Tuning an antibody Fv against a bacterial regulator

The target is a helix-turn-helix transcriptional regulator from Frankiaceae, possibly just one domain of it: MTGVTGRLLSLGDVAALLVETSPTGTISRQTADAITRRKGFPDPVTRTAAGRLWDEEQVRAWIAEHRRPPEAPPDTGPLR

The starting Fv, numbered sequentially along each chain: VH: QVQLQQSGPELVRPGASVKMSCKASGYFFTFYIMHWVKQRPGQALEWIGMIRPGSGETTLNQKFRGKATLNVDKSSNTAYMQLSSLTSEDSAVYYCARAVFGLDYWGQGTTLTVSS VL: DIQMTQSPASLSASVGETVTITCRASENIGDNLTWYQQKQGKSPQLLVYNADNLFEGVPSRFSGSGSGTQFSLKINSLQPEDFGGYFCQHDRSLPYTFGGGTKLEVK

Every structure and outcome here comes from a computer prediction, and none has been measured.

1. Heavy I33, in CDR-H1, rests against target G25, and light L94, in CDR-L3, against target T24. Do heavy I33P and light L94I bring a predicted gain, loss or no change? A large loss. No reliable pose emerges, so neither substitution can be singled out. The starting design remains the baseline, the best design so far.

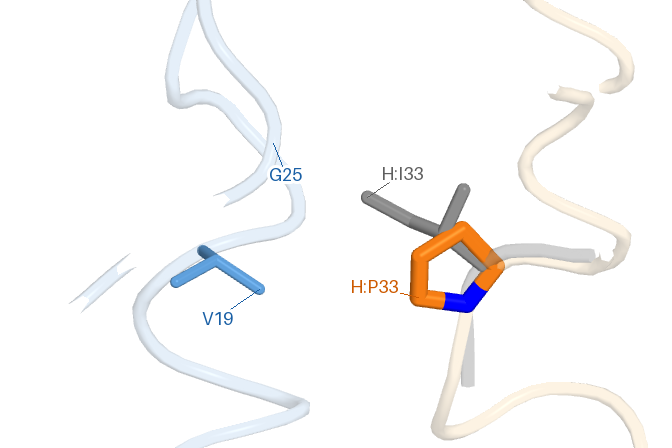
Heavy I33P overlaid on the earlier pose near target V19 and G25, with the old side chain gray, the new one orange and target residues blue. These views use one predicted model apiece and draw its polar contacts as dashes; the discussion ignores those that don't recur across predictions.

2. Heavy I33 touches target G25, while light R92 grazes target T24 and R80. Is a variant with heavy I33F and light R92P predicted to bind more strongly? No, far more weakly, with no trustworthy pose. The ring may crowd the target, or proline may distort CDR-L3.

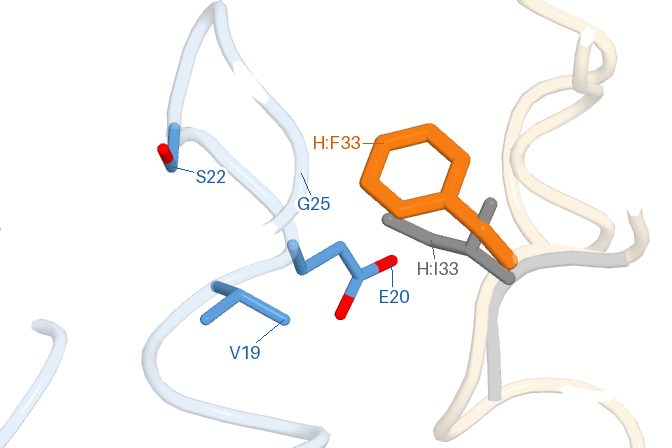
Heavy I33F overlaid on the earlier pose near target V19, E20, S22 and G25.

3. Light N53, in CDR-L2, brushes target R29, and light R92 brushes target T24 and R80. After light N53D and R92E, does predicted binding go down? No, it goes up, and this pair enters the baseline. Light D53 hydrogen-bonds to target Q30, and light E92 only skims T24. Heavy F101 picks up target G12, while light L94 loosens from T24. Negative charge plausibly suits the nearby target arginines, though the credit cannot be divided.

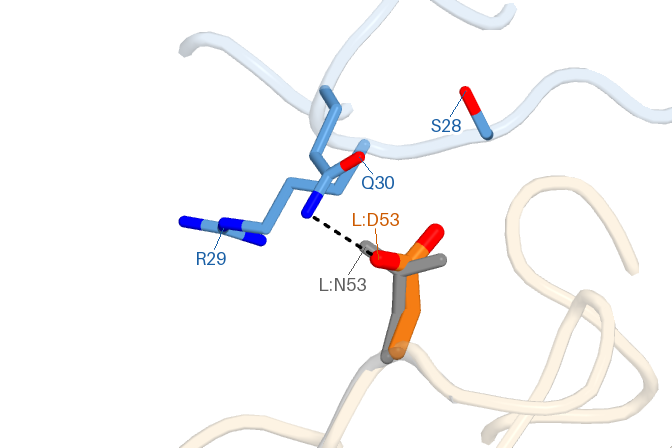
Light N53D near target S28, R29 and Q30, with the old binder overlaid on the new pose.

4. Heavy F31 lies against target L9, D13 and L17, and heavy R52, in CDR-H2, hydrogen-bonds to the backbone of target E20 and S22. Do heavy F31L and R52M raise, lower or preserve predicted binding? They lower it sharply, leaving the pose uncertain. Leucine offers less surface than phenylalanine and methionine cannot donate those hydrogen bonds, so either could be responsible.

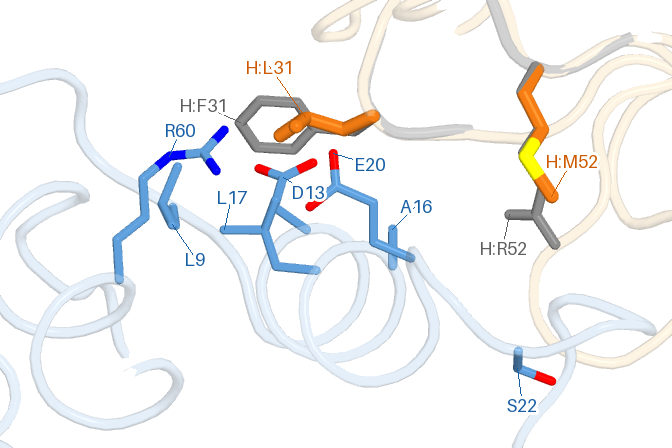
Heavy F31L and R52M overlaid on the earlier pose near target L9, D13, A16, L17, E20, S22 and R60.

5. Heavy Y32 covers target G12, D13 and A16, hydrogen-bonding to the backbone of the first two and to the D13 side chain. What verdict describes the predicted effect of heavy Y32D? Collapse. No dependable pose remains. Aspartate probably fails both by removing the ring's packing and by putting negative charge beside target D13.

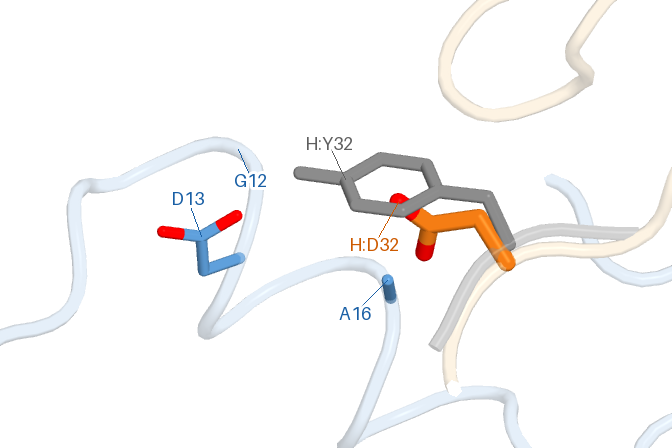
Heavy Y32D overlaid on the earlier pose near target G12, D13 and A16.

6. Heavy F31 meets target L9, D13 and L17, and heavy R52 holds the backbone at target E20 and S22. Is it a predicted gain, loss or no change from heavy F31Y and R52H? A large loss, without a settled pose. Histidine may be too short for arginine's bonds, or the tyrosine hydroxyl may fit poorly among the leucines.

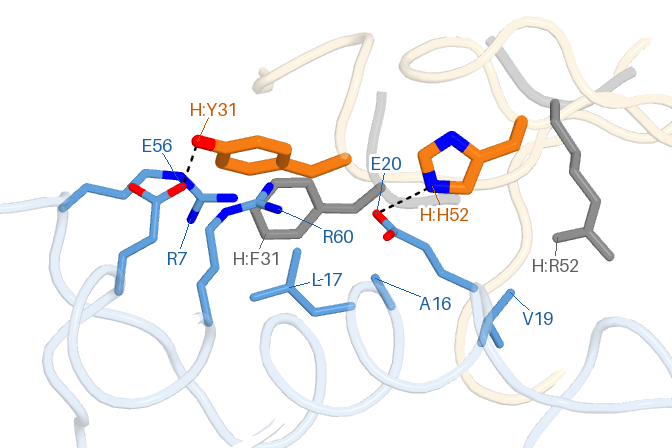
Heavy F31Y and R52H near target R7, A16, L17, V19, E20, E56 and R60.

7. Heavy F28 leans on target R7, L9 and D13, whereas heavy A99, in CDR-H3, has no lasting contact. Are heavy F28E and A99Q predicted to strengthen binding? No, they weaken it greatly, and the complex cannot be placed reliably. Glutamate may suit target L9 and D13 badly, or glutamine may lack room.

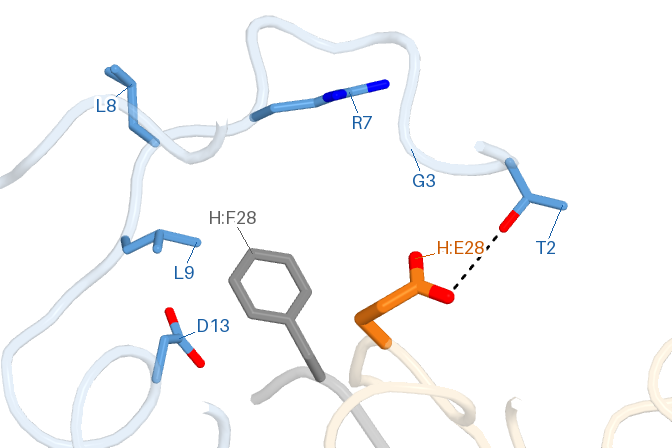
Heavy F28E near target T2, G3, R7, L8, L9 and D13.

8. Neither heavy E57, in CDR-H2, nor heavy A99 touches the target consistently. Does predicted binding fall after heavy E57R and A99S? No, it rises, and both are carried forward. Heavy S99 just reaches target G25, and heavy R57 still has no stable partner, so the contacts explain little. A small hydroxyl near the target backbone could help, as could the charge reversal.

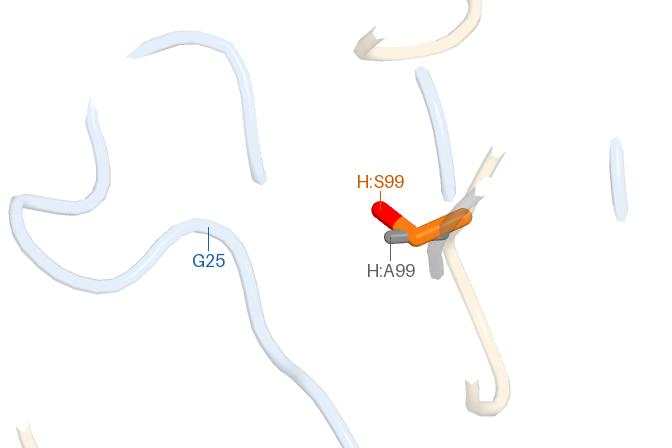
Heavy A99S near target G25.

9. In the new baseline, light L94 only grazes target P23. Does light L94I alone raise, lower or preserve predicted binding? It lowers it steeply. Light I94 makes no lasting contact, light Y49 loses its hydrogen bond to target R29, and light D91 no longer presses on target T26. Branching nearer the backbone may reshape CDR-L3 and shift the light chain's fit.

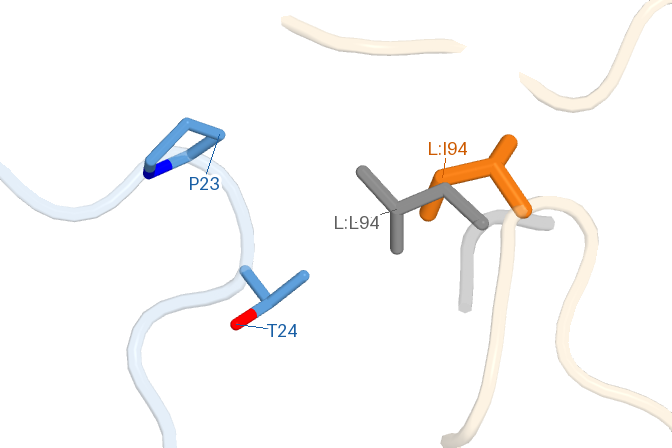
Light L94I near target P23 and T24.

10. In CDR-L3, light D91 sits against target T26, and light Y96 hydrogen-bonds to the backbone of target T24. What is predicted for light D91T with Y96G? Decline. Light T91 hardly reaches T26, and light G96 has no regular contact. Both holds on this target loop slacken, which probably accounts for the drop.

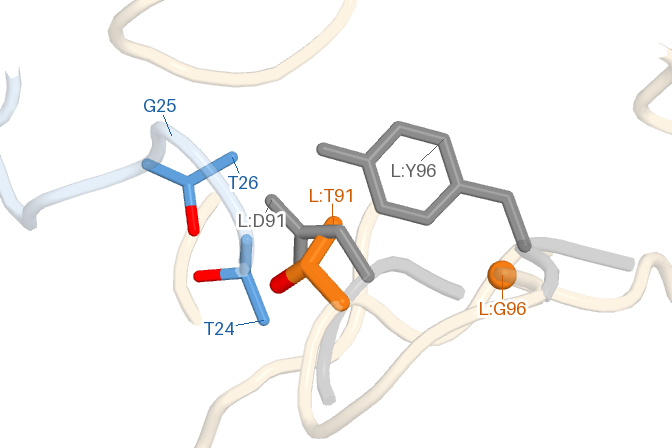
Light D91T and Y96G near target T24, G25 and T26.

11. Heavy F101, in CDR-H3, nestles among target G12, A15, I27, S28, R29 and A32, and light D53 now forms a salt bridge with R29. Do heavy F101D and light D53Y give a predicted gain, loss or no change? A large loss, with no credible pose. Burying a charge in that mostly nonpolar pocket is likely costly, but the salt bridge is removed too.

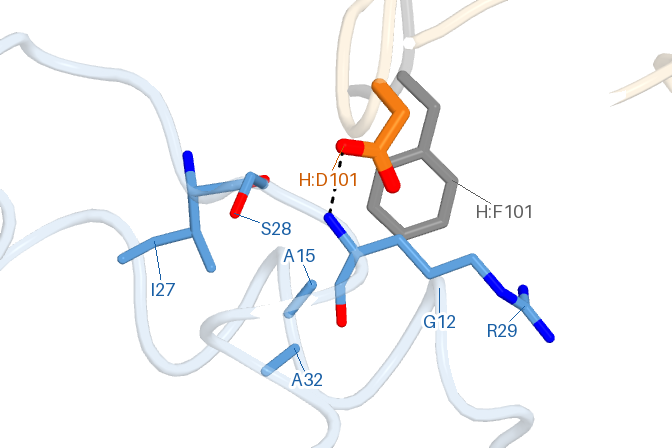
Heavy F101D near target G12, A15, I27, S28, R29 and A32.

12. Heavy G56, in CDR-H2, makes no regular contact with the target. Is the heavy G56D variant predicted to bind more strongly? No, it appears comparable, and the baseline keeps glycine. Heavy D56 finds no partner either, so the position probably lies outside the interface.

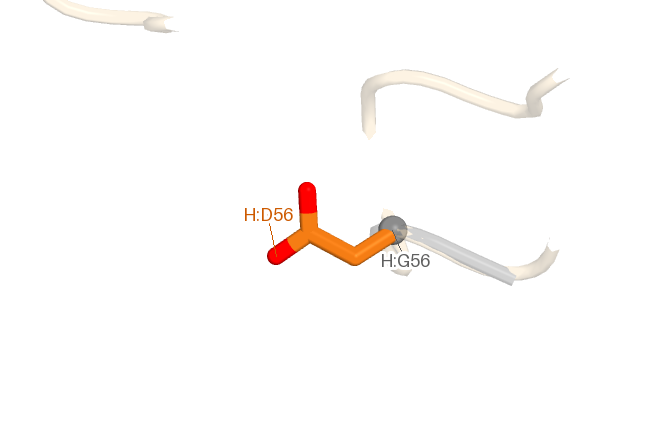
Heavy G56D, with no target residue close enough to draw.

13. Heavy F28 spans target R7, L9 and D13, and heavy I33 touches target G25. After heavy F28L and I33L, does predicted binding go down? Yes, a long way. Heavy L28 keeps only R7, although heavy L33 reaches target V19 as well as G25. Heavy Y32 loses its bond to target G12, heavy V100 its contact with target A16, and light Y49 its bond to target R29. The missing ring may unseat the interface, but neither substitution is isolated.

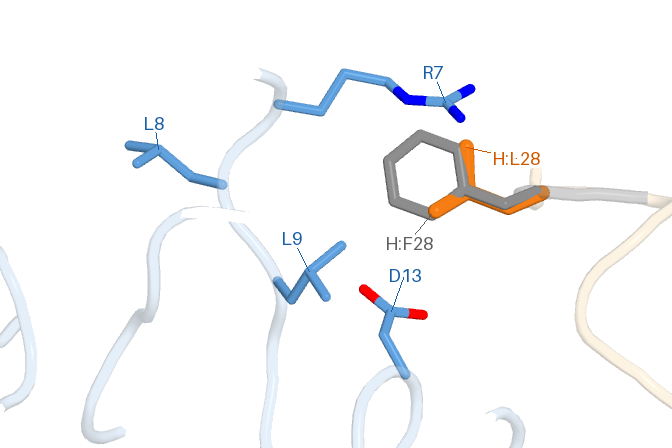
Heavy F28L near target R7, L8, L9 and D13.

14. Heavy R52 now hydrogen-bonds to the backbone of target V19, E20 and S22, and light N50 rests on target S28. Do heavy R52H and light N50T raise, lower or preserve predicted binding? They lower it. Heavy H52 merely leans on E20, and light T50 skims S28. New bonds from heavy R57 and S99 to the backbone of target E20 and G25, respectively, apparently cannot compensate.

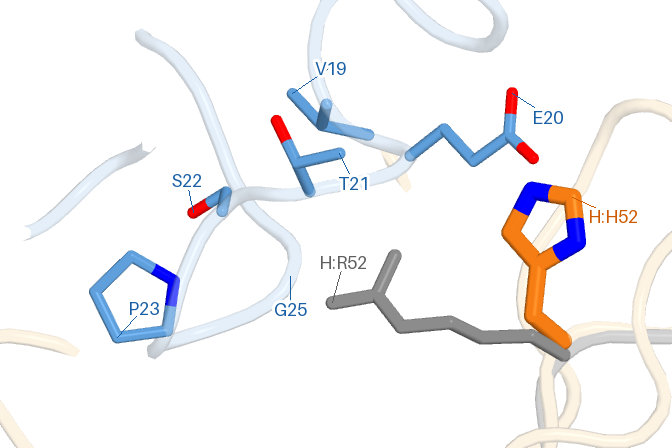
Heavy R52H near target V19, E20, T21, S22, P23 and G25.

15. Heavy F28 contacts target R7, L9 and D13, and light D91 contacts target T26. Which word sums up the prediction for heavy F28W with light D91T? Plunge. Light T91 stays against T26, but heavy W28 retains only R7. Heavy Y32 stops packing against D13, and light Y49 loses its bond to target R29. Like leucine, tryptophan may be the wrong shape here, though light D91T could contribute.

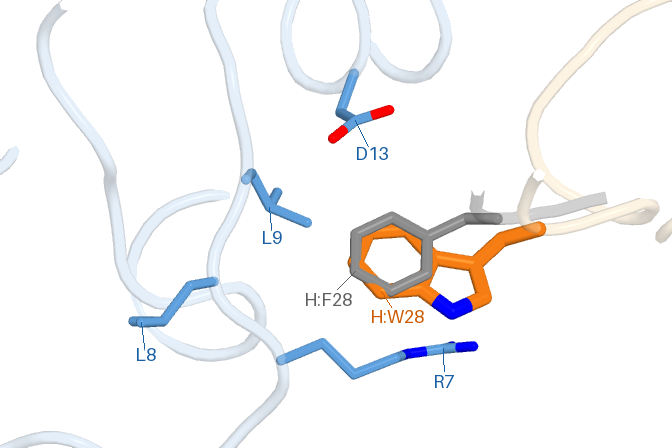
Heavy F28W near target R7, L8, L9 and D13.

16. Heavy I33 still rests on target G25. Does heavy I33P alone give a predicted gain, loss or no change? A gain, and it joins the baseline. Heavy P33 touches both target V19 and G25, heavy M50 settles against target T24 and G25, and heavy S99 hydrogen-bonds to the G25 backbone. The compact ring may let the target loop sit closer. With trial 9, this points to light L94I as the problem in trial 1, although the baseline has since changed.

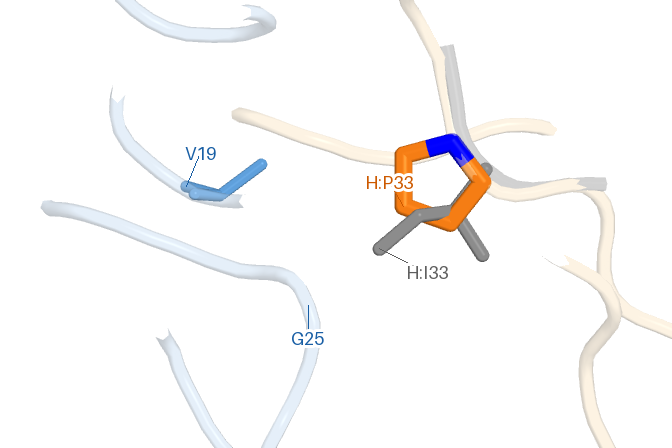
Heavy I33P near target V19 and G25.

17. Light Y96 hydrogen-bonds to the backbone of target T24. Is the light Y96R variant predicted to bind more strongly? No, far more weakly. Light R96 keeps that bond, but light D91 loses its packing against target T26. Since glycine here was also part of a weaker design, the ring itself may help support this region.

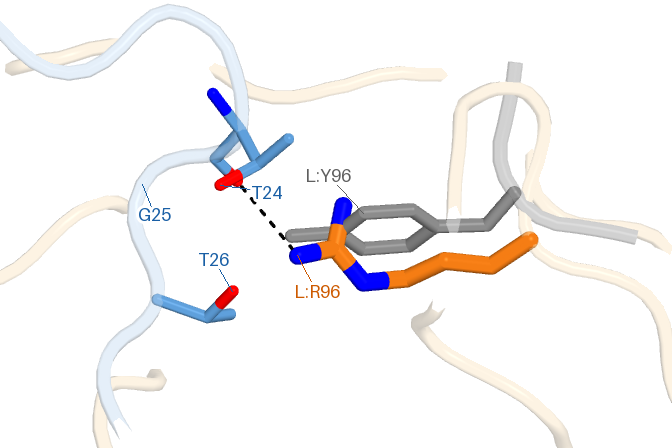
Light Y96R near target T24, G25 and T26.

The best design comes from trial 16 and carries heavy I33P, E57R and A99S with light N53D and R92E. Its interface is confidently modelled, and it is predicted to bind far better than the start.

Its sequence: VH: QVQLQQSGPELVRPGASVKMSCKASGYFFTFYPMHWVKQRPGQALEWIGMIRPGSGRTTLNQKFRGKATLNVDKSSNTAYMQLSSLTSEDSAVYYCARSVFGLDYWGQGTTLTVSS VL: DIQMTQSPASLSASVGETVTITCRASENIGDNLTWYQQKQGKSPQLLVYNADDLFEGVPSRFSGSGSGTQFSLKINSLQPEDFGGYFCQHDESLPYTFGGGTKLEVK

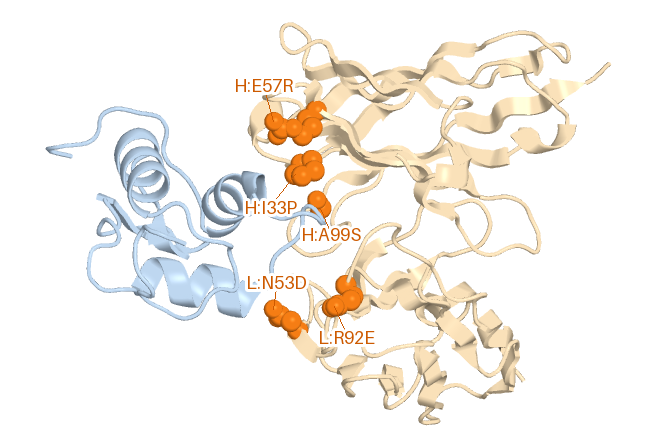
The final complex, with the target pale blue, the binder pale orange and side chains that differ from the start as orange spheres.

What does this target want? The predictions favor aromatic side chains against its surface from R7 to L17: phenylalanine at heavy 28 and 31, and tyrosine at heavy 32. They also favor heavy F101 in the pocket lined by target A15, I27 and A32, with heavy V100 alongside. Of these, only heavy Y32 was tested alone.

Along target V19 to T26, the predictions favor a close fit and hydrogen bonds to the backbone, supplied by heavy R52, heavy S99 and light Y96. Compact proline suits heavy 33, while light L94 and D91 rest against target T24 and T26. Near target R29, light Y49 offers a hydrogen bond and light D53 an opposing charge. Light E92 and heavy R57 arrived in favorable pairs, but their own contributions are unknown.

The predictions argue against trading the interface's aromatic rings for charged side chains, shortening heavy R52, or making even the mild change from leucine to isoleucine at light 94.